Designing a minibinder for a Crinkler family protein

The target is a Crinkler (CRN) family protein from the Peronosporaceae, or possibly one domain of it. The binding site spans helices, strands and loops, and mixes hydrophobic side chains with charged ones.

Target sequence: MVVLGPSFSGKNNLCMFILKHSPHELYEYLREKLEGFITFADPDSPPKVDQVRHTPLSSNKPELVIIDDYSNDKLLQKIIFSHYYTRGRHLKLSTIFPSHSYFATDKMIRLNLEYVAILKANSKRDLHMVVKDFNIKGVDERSIVYYYNKATERKGQMLFVDSVKGQIRYNFDRPIDIEQ

Starting binder, 94 residues: GKYDTIDPNPNDSDIVTAYKAGSDEGEEVEFSDLFAEVDEDDEESLMSMGGMLANSIKSNAIKLAEASDDDAESITMSIIMLLVHLMRVLQMAQ

Backbone model:
Amino acid sequence: MVVLGPSFSGKNNLCMFILKHSPHELYEYLREKLEGFITFADPDSPPKVDQVRHTPLSSNKPELVIIDDYSNDKLLQKIIFSHYYTRGRHLKLSTIFPSHSYFATDKMIRLNLEYVAILKANSKRDLHMVVKDFNIKGVDERSIVYYYNKATERKGQMLFVDSVKGQIRYNFDRPIDIEQ
Amino acid sequence: GKYDTIDPNPNDSDIVTAYKAGSDEGEEVEFSDLFAEVDEDDEESLMSMGGMLANSIKSNAIKLAEASDDDAESITMSIIMLLVHLMRVLQMAQ
Repeated sequence: MVVLGPSFSGKNNLCMFILKHSPHELYEYLREKLEGFITFADPDSPPKVDQVRHTPLSSNKPELVIIDDYSNDKLLQKIIFSHYYTRGRHLKLSTIFPSHSYFATDKMIRLNLEYVAILKANSKRDLHMVVKDFNIKGVDERSIVYYYNKATERKGQMLFVDSVKGQIRYNFDRPIDIEQ
Repeated sequence: GKYDTIDPNPNDSDIVTAYKAGSDEGEEVEFSDLFAEVDEDDEESLMSMGGMLANSIKSNAIKLAEASDDDAESITMSIIMLLVHLMRVLQMAQ
């Protein structure tokens, strides 16, 4: 399950990767392939939100942050990563937080999400919490399970929850027609 | 045929235009078909998919730098879609 923070819409973007774990070969390949567009932070000492940007805030250039495999680190979520969501908009930061479980994600992060991309839900409880947090019209605990199953029938597809527009989608783009 | 880059369709993100290395001609394929061929136990398969996703992110980041405001949102969503799947590949490699 992938949770997305404030909207990313800028030009000339830069992405910081904060990865708790990564395989050596793919990590080195990505570093080479994306040179000049990405940086990596120290996974044991991630930056405070004020220290993330590589370009001056006066440039008005949005920057992206990806924070992976920290769903079990509740302390870092609370003291560092939640501020990426609560204060990130003022700093022109958009944060992507992949998580194995929506329930394991810190409450302050969940309350500041604009989007949730659900590729694989571990339990109905996670889907129920998404429904409770986003309150999409016409969607309840039973129907979210139905729509999730339809949206994720194929590998590479997802259920996309858009709190900004108040809708659910197949993948990023096809709104689901909610029956009465 | 292995592809070097893909370009998600802004109106249906499971339909991508896939390009072989050095080709300006793309063909429309379903991303779900490409991803279904990934073998989680095969390091070369993971590296191939991860490389294609990384190439595609770079290509779209360059496009975003030159895009009008009208196009910027769809290109940004394409980058996010590619990043989501890249992170999924990294998780498979663990």

Every structure and outcome here comes from computer prediction, and none is measured. Each candidate is made from the best design so far, called the template, and compared with it. Substitutions are always in the binder, and the target's residues are identified as such.

1. Would Glu43Arg/Ala65Tyr/Met81Glu hurt the binder's grip on the target? No, predicted binding holds about steady, and the starting design remains the template. In helix 2, Arg43 turns a like-charge approach to target Glu25 into a salt bridge, while Tyr65 finds no lasting partner. In helix 3, Glu81 still rests against target Phe172 but brings a negative charge near target Asp173. The two charge effects may cancel.

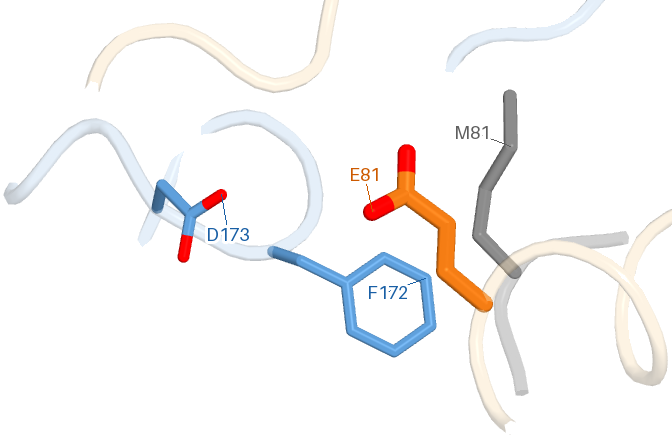
Met81Glu beside target Phe172 and Asp173, with the old side chain gray, the new one orange and target residues blue. Only one of the repeated predictions is pictured each time, with dashes for its possible hydrogen bonds; only those that persist from model to model count as bonds in the text.

2. Does Ser13Gly/Met47Lys/Arg88Gln leave binding increased, decreased or unchanged? Increased, in the prediction, and this candidate becomes the template. Lys47 keeps methionine's contacts with target Leu26 and Tyr29 and adds a salt bridge to target Glu25. A long hydrocarbon stem with a positive tip plausibly suits this mixed patch. Gln88 in helix 3 retains target Leu119 and adds Gly156, while loop residue Gly13 keeps only the backbone hydrogen bond to target Asp173. The binder also shifts, and no single substitution can be credited.

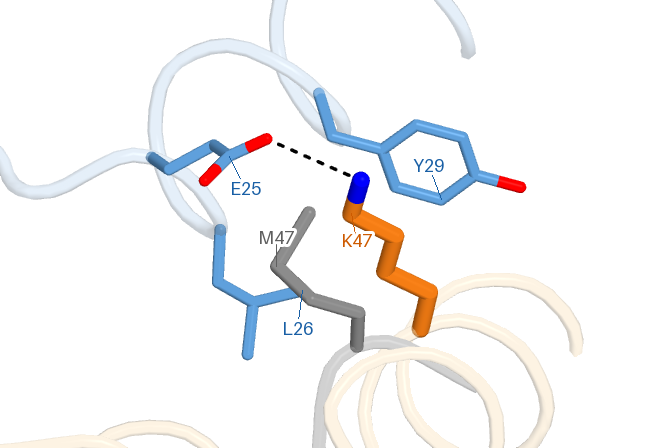
Met47Lys with target Glu25, Leu26 and Tyr29.

3. After Phe31Ile/Asn60Glu/Ala61Ser/Glu73Lys, does binding go down? Yes, predicted binding falls, so the template stays. Ser61 gains a backbone hydrogen bond to target Asn13, while Ile31 and Glu60 make little or no contact. Reversing the charge at position 73 in helix 3 removes a salt bridge to target Lys165. As the binder moves, that helix also loses packing by Met77 and Ile80, which may add to the cost.

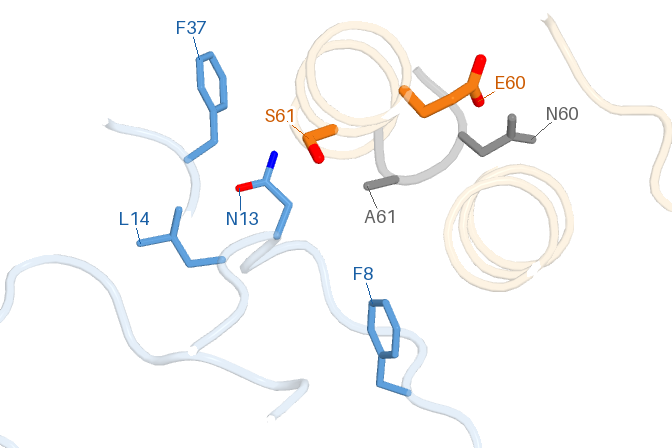
Ala61Ser and Asn60Glu with target Phe8, Asn13, Leu14 and Phe37.

4. Would Pro10Ile/Glu43Asp/Lys47Glu/Ile79Glu weaken the binder's hold? Yes, predicted binding is far weaker, and the candidate is dropped. No reliable bound arrangement emerges, so only the old contacts offer clues. Lys47 pairs with target Glu25 in the template, and glutamate there would probably be repelled, especially with position 43 still acidic. The other substitutions may contribute too.

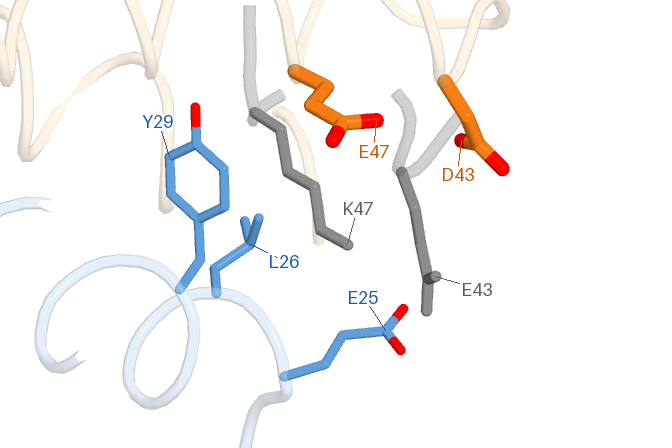
Lys47Glu and Glu43Asp with target Glu25, Leu26 and Tyr29.

5. Is binding stronger, weaker or unchanged with Asp12Glu/Phe35Met/Gln91His? It is predicted to be about unchanged, and the template stands. Where Gln91 only grazes target Asp68 and Pro98, histidine lies against both and hydrogen bonds to the aspartate. In helix 1, however, Met35 keeps target Gly156 but loses phenylalanine's contact with target Lys155, and Glu12 has no steady partner. Gains and losses seem to balance.

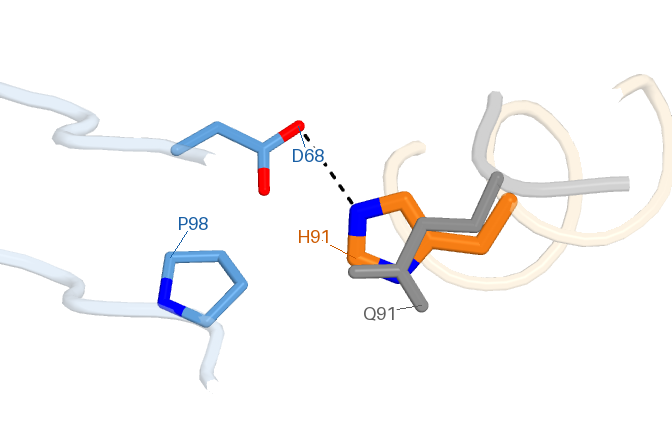
Gln91His with target Asp68 and Pro98.

6. Does binding fall after Phe35Met/Ile80Met/Met87Phe/Gln94Arg? Yes, it is predicted to fall, and nothing is carried forward. Arg94 leaves target His24 for a salt bridge with target Asp68, while Phe87 trades that aspartate for target Pro98. Position 80 moves from target Tyr115 and Phe160 to Leu64 and Ile96, and Met35 again loses target Lys155. Lys47 also loses its hydrophobic packing, so the new salt bridge apparently cannot pay for the rearrangement.

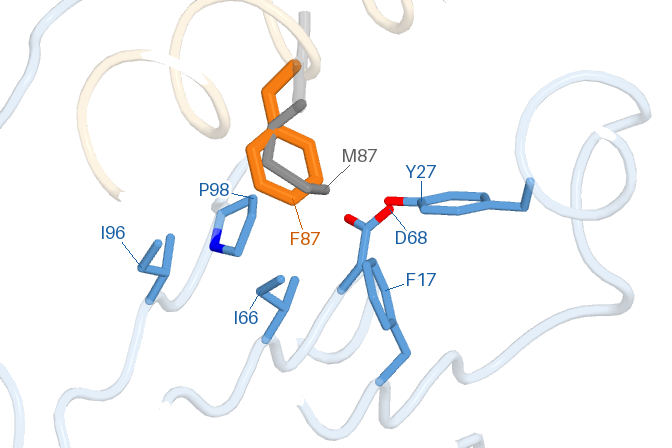
Met87Phe with target residues including Ile66, Asp68 and Pro98.

7. Would Asp14Ala/Met77Gln/Leu82Val loosen the grip? Yes, modelled binding weakens, and the template is kept. Ala14 touches target Arg174 but cannot make aspartate's hydrogen bond to target Asn171. Polar Gln77 gives up methionine's packing against the rings of target Tyr115 and Phe160, and Val82 loses a faint contact with target Phe172. Either of the first two losses could explain the decline.

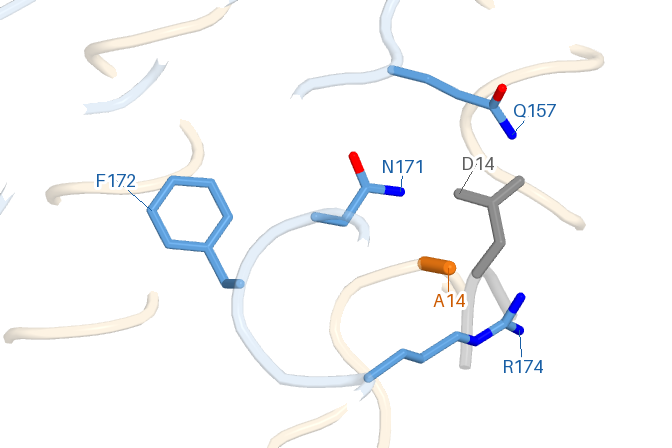
Asp14Ala with target Gln157, Asn171, Phe172 and Arg174.

8. Does Asp33Trp/Lys58Tyr/Gln94Tyr raise binding, lower it or leave it alone? It lowers predicted binding and is set aside. Trp33 can lean on target Arg154 but lacks the charge for aspartate's salt bridge. Tyr58 keeps target Phe37 and loses Leu34, while Tyr94 moves from target His24 to His21, Ser22 and Pro23. The binder shifts and Lys47 parts from target Glu25, making lost charge pairs a plausible cause.

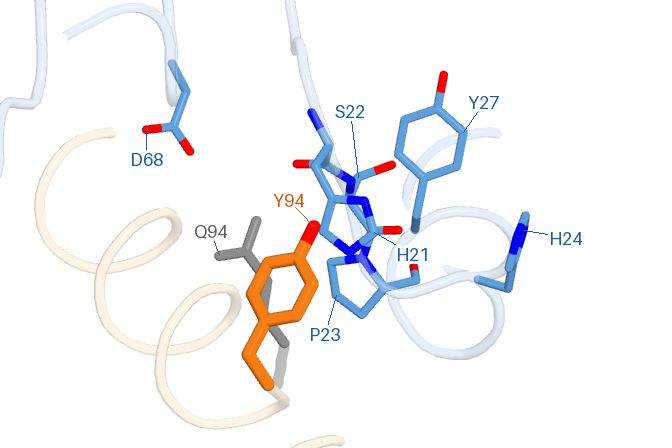
Gln94Tyr with target residues including His21, Ser22, Pro23 and His24.

9. After Gly13Ser/Lys47Ile/Val84Ile, does binding drop? Yes, computed binding drops, leaving the template in place. Ser13 restores a side-chain hydrogen bond to target Asp173, and Ile84 exchanges target Met1, Ala117 and Met158 for Leu119 and Phe172. Ile47 still covers target Leu26 and Tyr29 but cannot pair with target Glu25. This suggests that lysine's charge matters, though it is not tested alone.

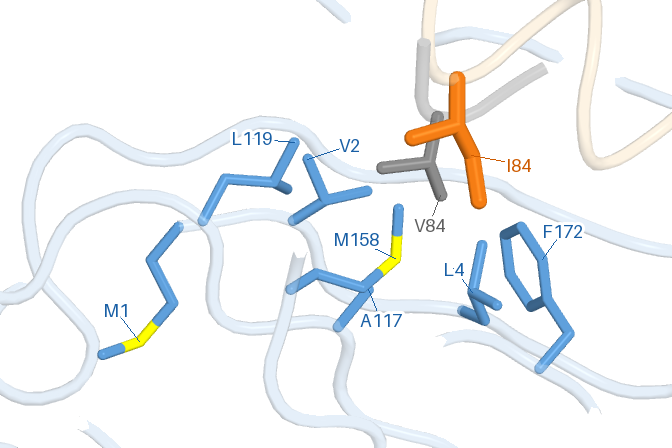
Val84Ile with target residues including Met1, Ala117, Leu119, Met158 and Phe172.

10. Would Gly13Ser/Ala61Ile/His85Phe hurt binding? Yes, weaker binding is predicted, and the template stays. Ser13 again adds its bond to target Asp173, and Ile61 merely brushes target Asn13. In helix 3, His85 hydrogen bonds to the backbone of target Gly156 and contacts target Phe172. Phenylalanine has no ring nitrogen to make that bond and settles on target Met158 instead, which may be the costly exchange.

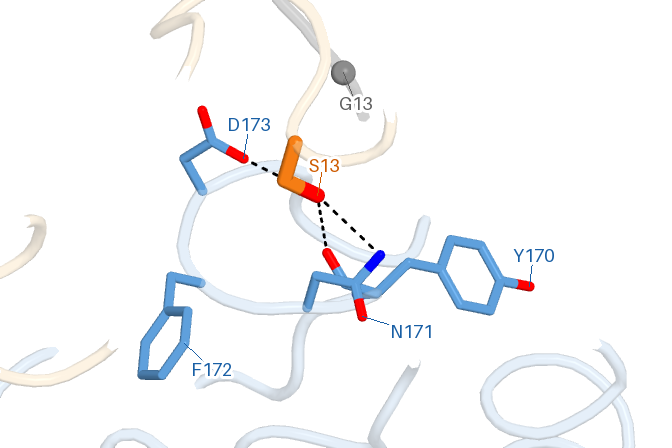
Gly13Ser with target Tyr170, Asn171, Phe172 and Asp173.

11. Is binding increased, decreased or unchanged by Asp12Asn/Ala36Asp/Glu43Met/Ile80Thr? Predicted binding is increased, and this candidate becomes the template. Where alanine hardly reaches the target, Asp36 in helix 1 forms a salt bridge with target Arg154. Met43 removes a negative charge near target Glu25 and nestles against that residue and target Leu26. Asn12 remains peripheral, and Thr80 leaves target Tyr115 and Phe160 for Phe172. Asp14 also pairs with target Arg174, so better charge matching overall is a likely explanation.

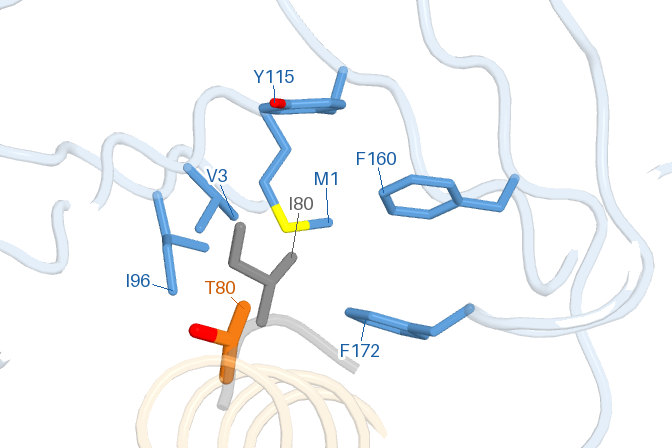
Ile80Thr with target residues including Tyr115, Phe160 and Phe172.

12. Does binding go down with Glu30Leu/Gly51Leu/Leu64Asp? Yes, predicted binding drops steeply, and the template is retained. The candidate cannot be placed on the target with confidence, but the old contacts suggest reasons. Leu30 cannot keep glutamate's salt bridge with target Arg154. Gly51 lies close to target Tyr29, Leu30 and Lys33, where leucine may not fit, and Asp64 puts a charge where leucine meets target Phe8.

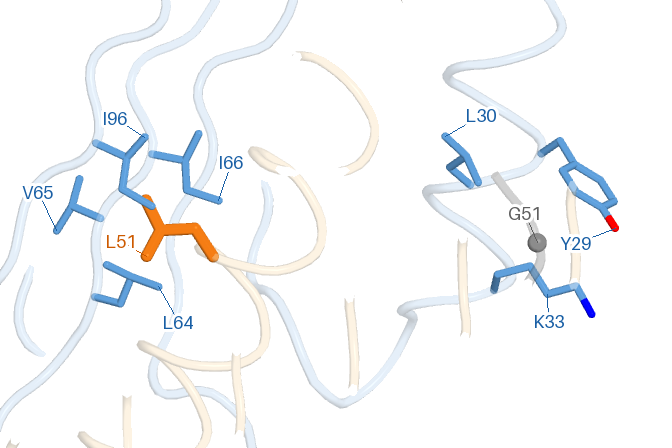
Gly51Leu, with the variant laid onto the earlier design's pose, among target residues including Tyr29, Leu30 and Lys33.

13. Would Asp24Glu/Phe31Val/Ser32Ala/Thr80Leu weaken the hold? Yes, binding is expected to weaken, so these substitutions are dropped. Ala32 still touches target Arg154 but lacks the hydroxyl that bonds to the backbone of target Lys155. The smaller Val31 scarcely reaches target Gly156, and position 24 stays out of contact. Leu80 switches from target Phe172 to Pro6, which apparently does not make up for the losses in helix 1.

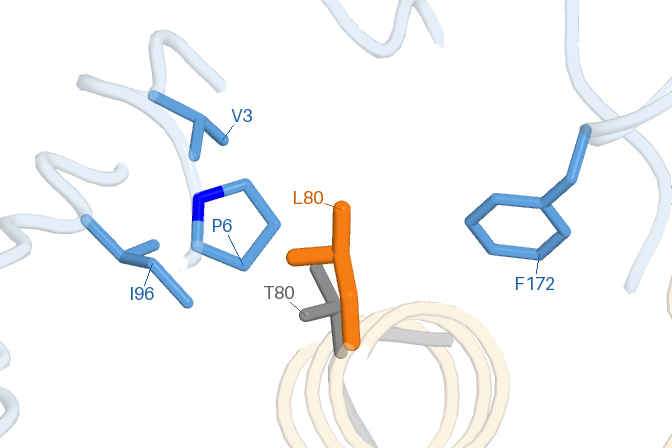
Thr80Leu with target Val3, Pro6, Ile96 and Phe172.

14. Does Asn12Ser/Gly13Ser/Leu86Gly/Gln91Glu make binding stronger, weaker or no different? Much weaker, by prediction, and the template stands. Gly86 removes leucine's packing against target Leu30, and its flexibility may also unsettle helix 3. Both serines only skim target Asp173, with position 13 losing its backbone hydrogen bond, and Asp14 loses its salt bridge. Glu91 gains a hydrogen bond to target His100, seemingly too little to compensate.

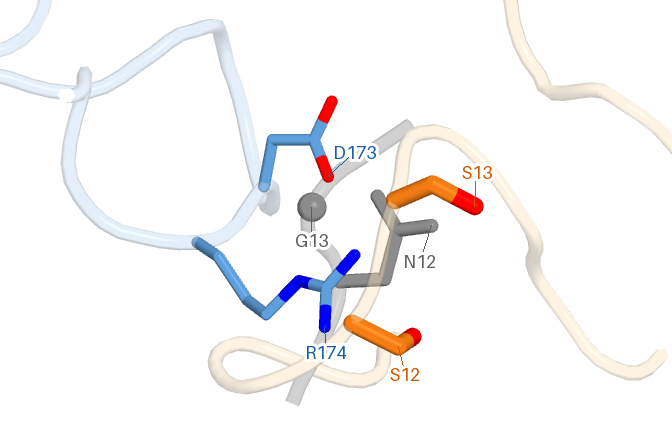
Gly13Ser and Asn12Ser, with the old binder laid onto the new pose, beside target Asp173 and Arg174.

15. After Gly13Ser/Phe31Ser/Ala61Ile, does binding go down? No, predicted binding rises, and this candidate becomes the template. Ser13 extends glycine's backbone bond into a hydrogen-bond network with target Asn171, Phe172 and Asp173. Ile61 keeps alanine's contact with target Phe37 and also reaches target Met16, while Ser31 gives up packing against target Gly156. Candidate 10 also carries Ser13 and Ile61 without these added contacts, so their value probably depends on the surrounding sequence.

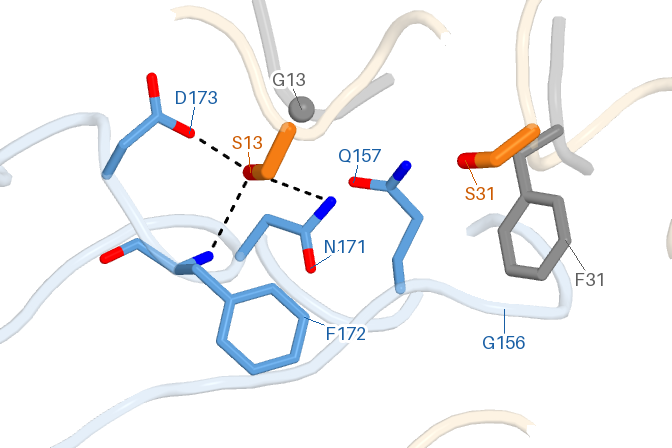
Gly13Ser and Phe31Ser with target Gly156, Gln157, Asn171, Phe172 and Asp173.

Candidate 15 is the best design overall, with a confidently modelled interface and far better predicted binding than the start. It carries Asp12Asn/Phe31Ser/Ala36Asp/Glu43Met/Met47Lys/Ala61Ile/Ile80Thr/Arg88Gln, with position 13 back to its original serine.

Final sequence: GKYDTIDPNPNNSDIVTAYKAGSDEGEEVESSDLFDEVDEDDMESLKSMGGMLANSIKSNIIKLAEASDDDAESITMSITMLLVHLMQVLQMAQ

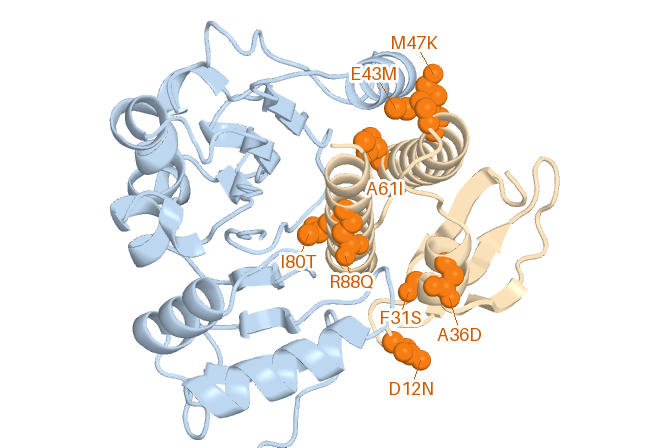
The whole final complex, with the target pale blue, the binder pale orange and side chains that differ from the start as orange spheres.

What does this target want from a binder? The predictions favor matched charges: acidic residues at binder positions 30, 33 and 36 around target Arg154, aspartate at 14 for target Arg174, and lysine at 47 with uncharged methionine at 43 beside target Glu25. They also favor small hydrogen-bonding residues against the target's loops, with serine at 32 and, in a suitable context, at 13.

Hydrophobic side chains carry much of the remaining modelled interface. Phe35 lies against target Lys155 and Gly156, and isoleucines at 57, 61 and 62 cover target Leu34, Met16 and Phe37. In helix 3, Leu83 and Met87 meet target Ile66, Met81 and Val84 meet target Phe172, and Leu86 and Leu90 meet target Leu30.

The predictions argue against acid at 47, loss of the acids facing target Arg154, bulk at 51, charge at 64 and glycine at 86. Because every candidate changes several residues together, each of these preferences is an inference.